# Side-chain swaps in a minibinder against an Xre/MbcA/ParS-like antitoxin domain

The surface this binder covers is mostly helical, with a patch of leucine and alanine side chains bordered by acidic residues, arginines and a tryptophan. It belongs to the Antitoxin Xre/MbcA/ParS-like toxin-binding domain-containing protein, and the sequence here may represent just one domain.

Target sequence: MSTAAAPKSRKPSPRPARLAAVADKDPQTWRAAERAQFLIDTVGGVNVLARTLGVSPSQPSRWRSGKEVPSAEVAARLLDLDHVLALAVQSWHPKVVMDWMTTANGFLEGARPLDVLREHGSAEVIDALKATLSGAYA

Starting minibinder, 85 residues: EFSREDYRTAYEAVFEGKLGDISLEEVFKVAKKYGISEEKLKKNKKKMEKYLKKGDYVNFLRVIIILSADFYKALSIILEILKER

All structures here are modelled, and the effects on binding estimated from them have not been tested experimentally.

At the start, binder helix 4 lays V58, L61, R62, I65 and I66 along the target's A72, A76, L79, D80 and H83, while binder helix 1 contributes R8, Y11 and F15. Each trial makes one swap in the working design, meaning the best binder so far, and is judged against it.

## Trial 1: R62→M

With R62→M in place, predicted binding to the target appears diminished. The binder's R62, on helix 4, lies against target A76, L79 and D80 and forms a salt bridge with D80. Methionine offers a long, flexible chain without the charge, so losing that pairing is a plausible cause. The variant cannot be placed reliably, which leaves its contacts unknown, and R62 stays.

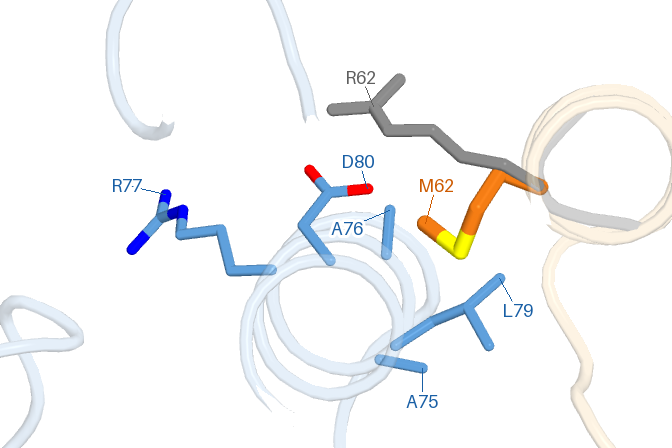
R62→M overlaid on the earlier pose, with the old side chain gray, the new one orange and target residues, including A76, L79 and D80, blue. Dashes in these pictures mark polar contacts in a single prediction; the description keeps to bonds found in a majority of the models.

## Trial 2: Y11→R

Y11→R is predicted to weaken binding. On binder helix 1, Y11 rests against target R35 and L79 and hydrogen-bonds to target D82. Arginine could in principle pair with D82, but it removes the ring and may bring positive charge too close to R35. No dependable complex emerges to check that idea, and the swap is dropped.

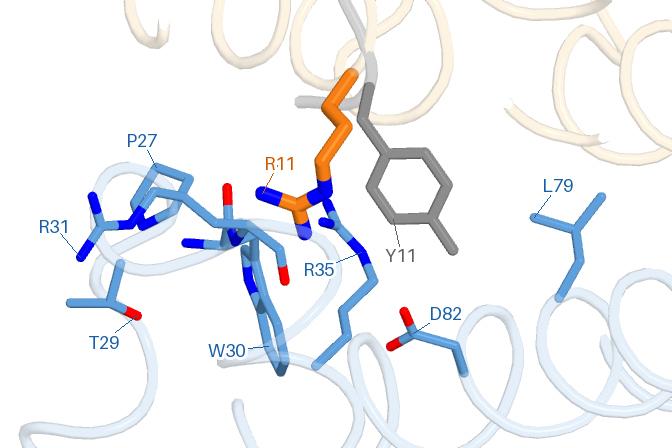
Y11→R superimposed on the earlier pose, near target R31, R35, L79 and D82.

## Trial 3: Y11→M

The computed outcome of Y11→M is a loss of binding. Methionine might suit target L79, but it has neither tyrosine's flat face for target R35 nor its hydroxyl for target D82. The variant's placement is uncertain, so it is only an inference that hydrophobic bulk alone falls short here. The starting sequence remains the working design.

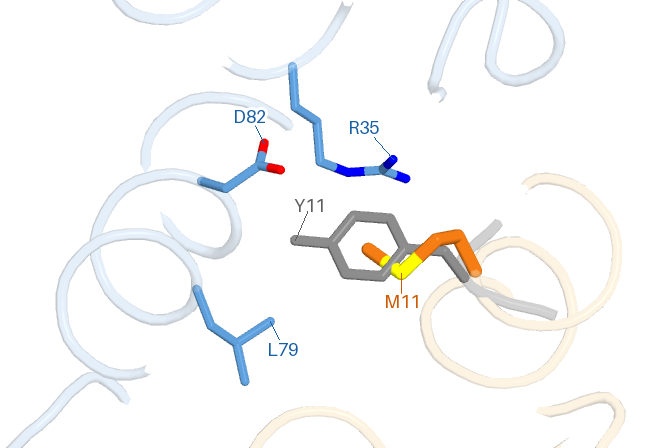
Y11→M laid over the earlier pose, with target R35, L79 and D82.

## Trial 4: R4→N

In this model, R4→N appears to leave the binder far better at binding the target. R4, early in binder helix 1, has no consistent partner across the interface. N4 sits against target P27 and Q28 and hydrogen-bonds to the P27 backbone. A short amide can donate to a backbone carbonyl while giving up less freedom than a long arginine would, which may help secure this end of the helix. N4 joins the working design.

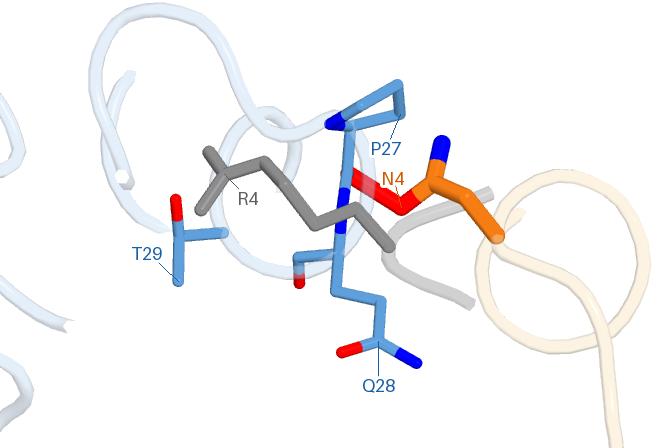
R4→N beside target P27, Q28 and T29.

## Trial 5: E12→D

In the presence of E12→D, modelled binding appears sharply diminished. Either acid at this position on binder helix 1 forms a salt bridge with target R31, and the variant even adds a contact between binder F71 and that arginine. The contacts therefore don't explain the loss, although aspartate's poorer helix propensity could contribute. E12 is kept.

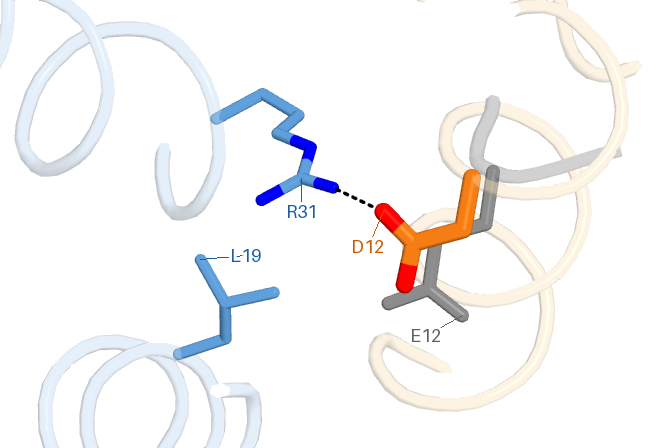
E12→D with target L19 and R31.

## Trial 6: R62→K

R62→K has essentially no effect on predicted binding. Lysine preserves the salt bridge to target D80 and the packing against target A76 and D80, though it no longer touches target L79. This suggests that a positive charge on a long chain matters more here than the leucine contact. With nothing clearly gained, the working design keeps arginine.

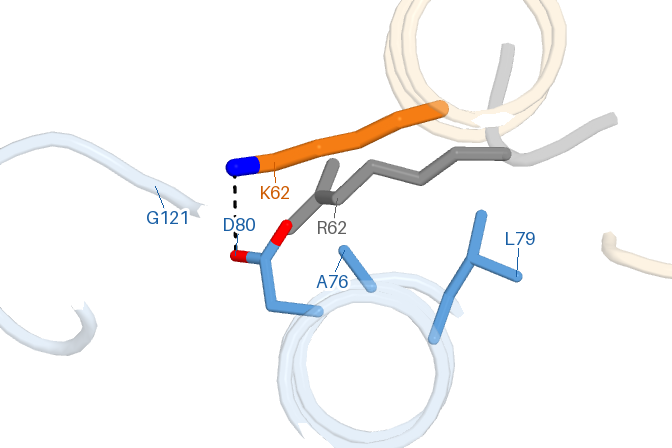
R62→K among target A76, L79, D80 and G121.

## Trial 7: F2→I

The expected outcome of F2→I is a large loss of binding. F2 lies in the binder's N-terminal loop and makes no lasting contact with the target, and the isoleucine variant has no trustworthy docking arrangement. Interface contacts offer no explanation. The ring might support the binder's own fold, but that is conjecture. F2 stays.

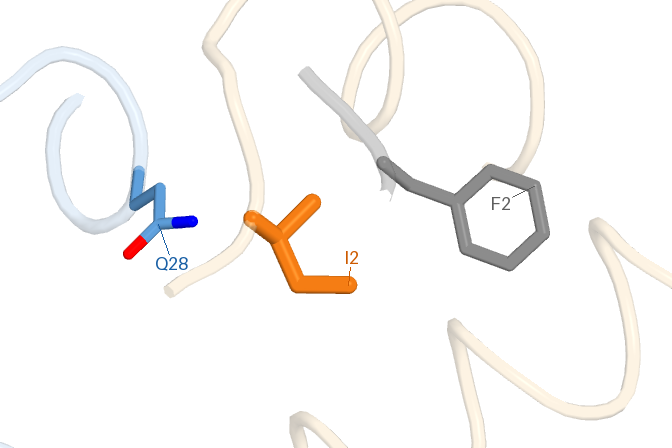
F2→I overlaid on the earlier pose, with target Q28.

## Trial 8: R62→E

In this model, R62→E appears to leave the binder much worse at binding the target. The binder adopts a different pose, in which its E62 touches target S71 and A72 and hydrogen-bonds to the A72 backbone. Arginine's contacts with target A76, L79 and D80 are gone from this position. Glutamate in the old pose would face the like-charged D80, which probably drives the rearrangement. The swap is discarded.

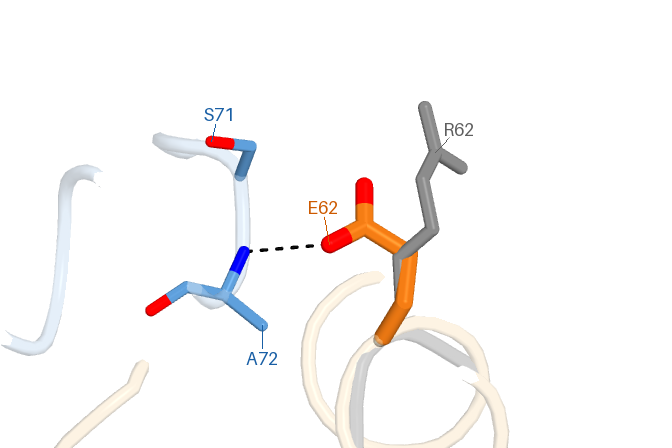
R62→E near target S71 and A72, with the old binder laid onto the new pose.

## Trial 9: R62→L

With R62→L, computed binding appears greatly reduced. Leucine looks compatible with target A76 and L79, but it cannot replace arginine's salt bridge and could leave target D80 covered without a partner. That reading is tentative because the variant's position on the target is unresolved. The working design is unchanged.

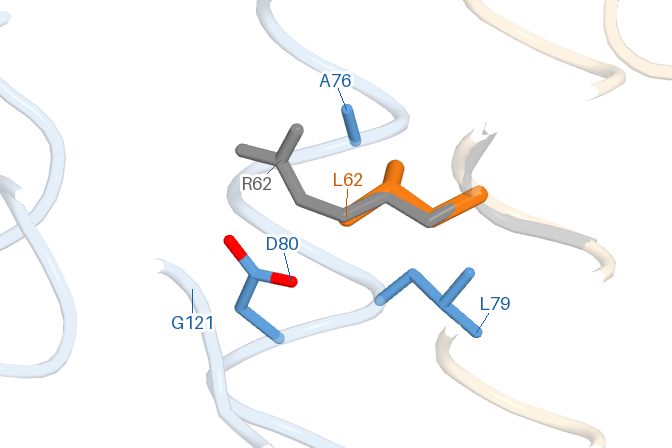
R62→L superimposed on the earlier pose, beside target A76, L79 and D80.

## Trial 10: I66→L

I66→L improves predicted binding. Both side chains, on binder helix 4, rest against target E73 and A76, and a salt bridge from binder K54 to target D127 drops out in this model, so the contacts don't account for the gain. Leucine lacks isoleucine's branch next to the backbone and generally suits helices better, and it may also fit this spot more comfortably. L66 is carried forward alongside N4.

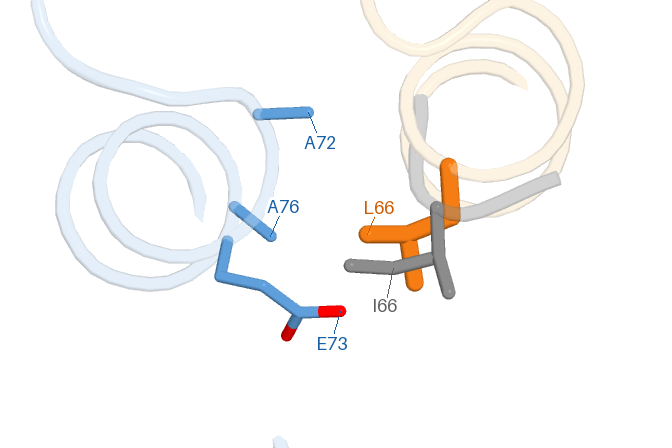
I66→L with target A72, E73 and A76.

## Trial 11: R8→L

The modelled result of R8→L is a major loss of binding. Arginine and leucine both contact target W30 from binder helix 1, so no missing partner explains it. Arginine's flat, charged head can interact favorably with a tryptophan ring and tolerates exposure to water, and leucine may fall short on either point. R8 is retained.

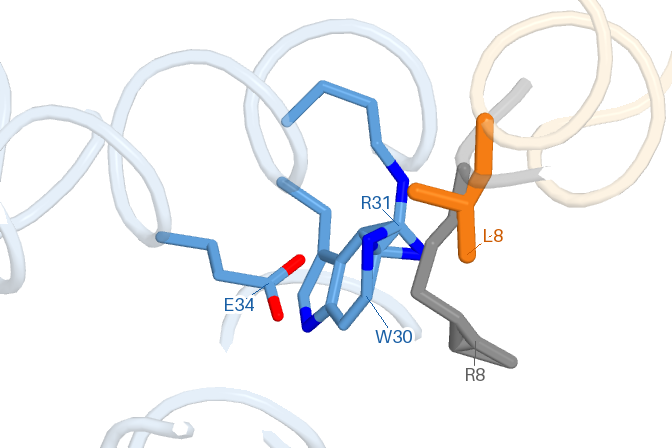
R8→L next to target W30, R31 and E34.

## Trial 12: F71→E

In this model, F71→E appears to make the binder better at binding the target. F71, on binder helix 5, lies against target W30 and A75. Glutamate gives up the tryptophan, keeps the alanine and forms salt bridges with target R31 and R35. Elsewhere, binder R8 gains a salt bridge to target E34, and binder Y11 a hydrogen bond to target R35. This polar network seems to be worth more than the lost aromatic contact. E71 joins N4 and L66 in the working design.

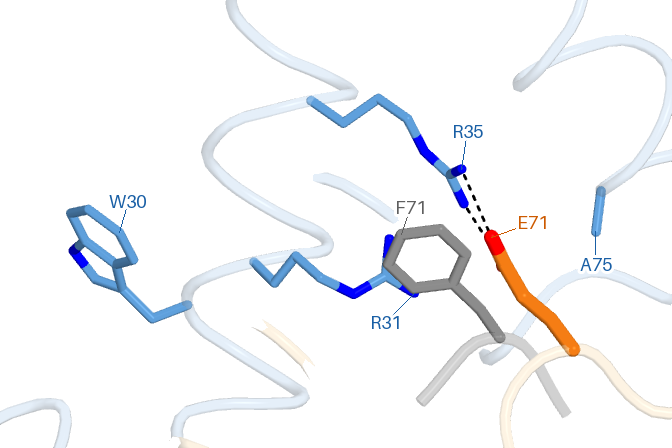
F71→E among target W30, R31, R35 and A75.

## Trial 13: R62→V

In the presence of R62→V, predicted binding falls steeply. Valine is short, uncharged and branched near the backbone, so it is unlikely to span target A76 and L79 as arginine does, and it cannot pair with target D80. No reliable bound structure is available to confirm this. R62 stays.

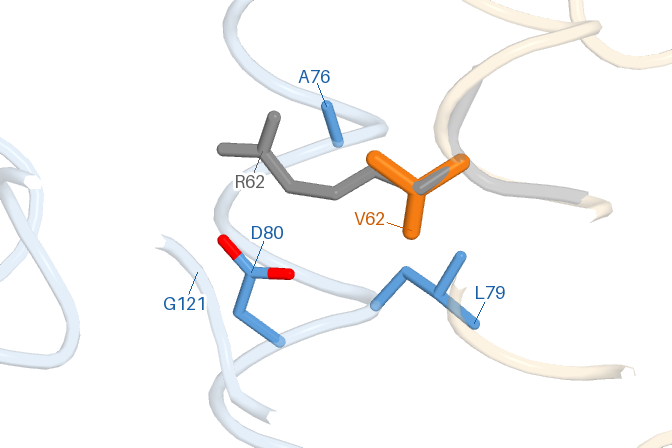
R62→V laid over the earlier pose, near target A76, L79 and D80.

## Trial 14: R62→Y

R62→Y is expected to weaken binding severely. Tyrosine has reach and a hydroxyl, but its rigid, neutral ring cannot reproduce arginine's salt bridge with target D80. Although the variant's binding geometry is uncertain, the result fits a need for positive charge that size alone cannot meet. The swap is not kept.

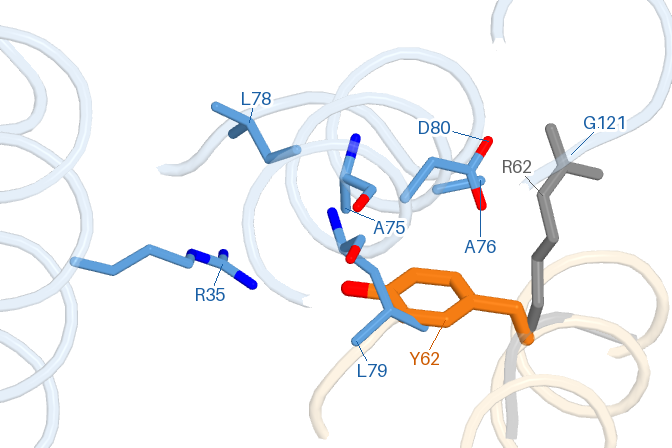
R62→Y overlaid on the earlier pose, with target residues including A76, L79 and D80.

## Trial 15: Y11→Q

The computed outcome of Y11→Q is a large loss of binding. In the working design, Y11 contacts target R31 and L79 and hydrogen-bonds to target R35 and D82. Glutamine hydrogen-bonds to R31 and R35 but loses L79 and D82. The pose also shifts, separating binder N59 from target S122, binder R62 from target L79, and binder E71 from target A75. Tyrosine's combination of ring and hydroxyl probably helps align the wider interface, and Y11 stays.

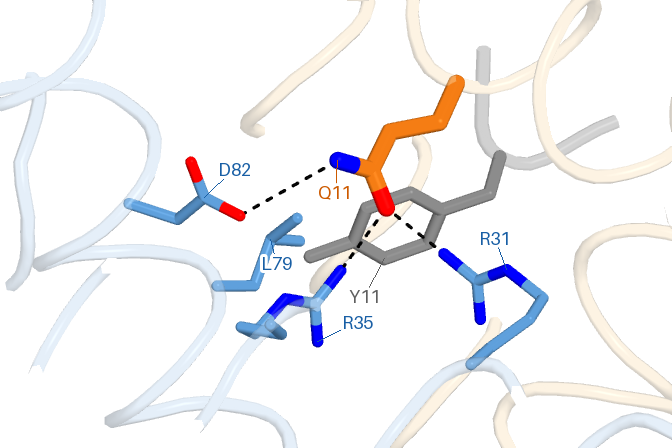
Y11→Q with target R31, R35, L79 and D82.

## Trial 16: L61→M

In this model, L61→M appears to leave the binder no better or worse at binding. Either side chain reaches from binder helix 4 to target L79, suggesting that a similarly sized hydrophobic residue can do the same job. The working design keeps L61.

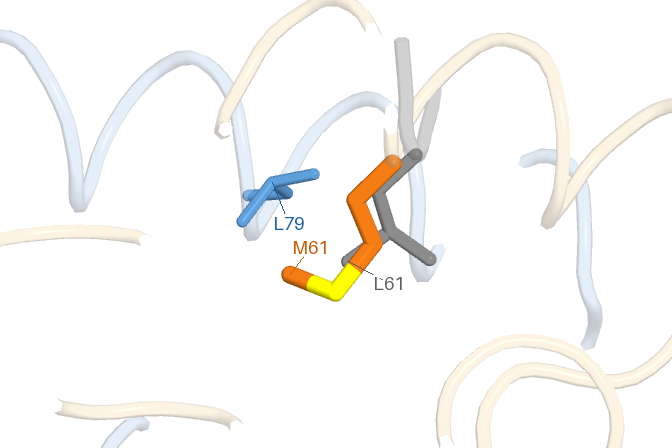
L61→M beside target L79.

## Trial 17: N4→S

With N4→S, predicted binding appears essentially unaffected. In the current working design, N4 simply rests against target P27, and serine does likewise. Binder R8 comes near the like-charged target R18, with no evident net cost. A small polar residue seems sufficient at binder position 4, and N4 is kept.

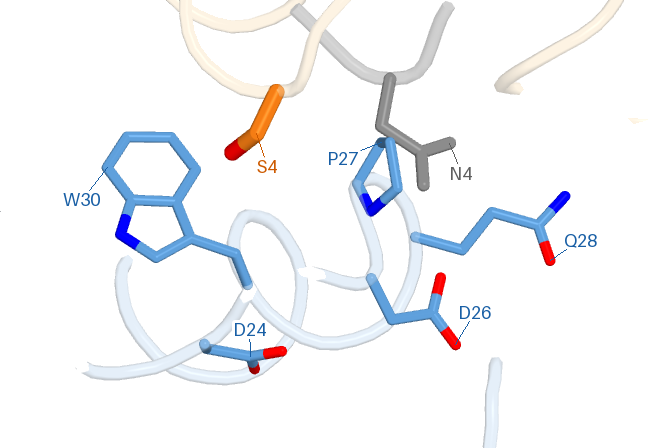
N4→S near target D26, P27, Q28 and W30.

## The resulting design: R4→N, I66→L and F71→E

The best design is the one from trial 12, which carries R4→N, I66→L and F71→E. It is predicted to bind far better than the start, and its interface is modelled with confidence. In that complex, binder K54 again pairs with target D127, while binder Y72 lies against target Q28 and R31 and hydrogen-bonds to the Q28 backbone.

Final sequence: EFSNEDYRTAYEAVFEGKLGDISLEEVFKVAKKYGISEEKLKKNKKKMEKYLKKGDYVNFLRVIILLSADEYKALSIILEILKER

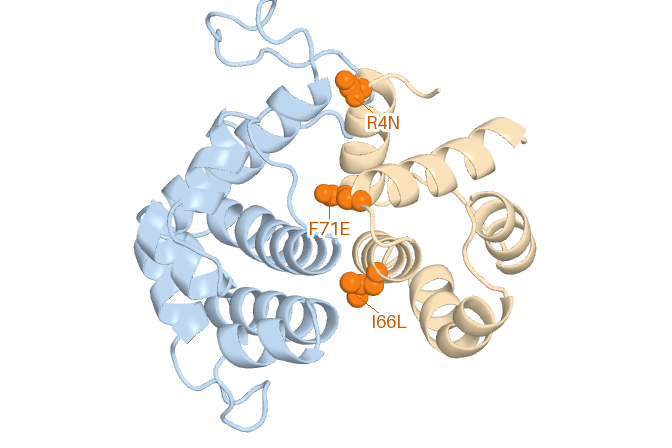
The whole final complex, with the target pale blue, the binder pale orange and the side chains that differ from the start as orange spheres.

## What this target wants from a binder

The predictions favor a hydrophobic center with closely matched polar partners around it. Binder F15, V58 and L61 gather around target L79, and binder I65 and L66 cover target A72 and A76. On the binder, methionine is tolerated at 61, and leucine is preferred to isoleucine at 66. Position 62 calls for a long, positive side chain, arginine or lysine, opposite target D80. Position 11 favors tyrosine, which reaches both target L79 and D82.

Around that center, the models favor a small polar residue at binder position 4 against target P27, arginine at 8 beside target W30 and E34, and glutamates at 12 and 71 facing the patch formed by target R31 and R35.

The predictions argue against neutral or acidic residues at binder position 62, arginine, methionine or glutamine at 11, and leucine at 8. They also disfavor E12→D and F2→I, so neither a preserved salt bridge nor a lack of target contacts guarantees that a swap is harmless.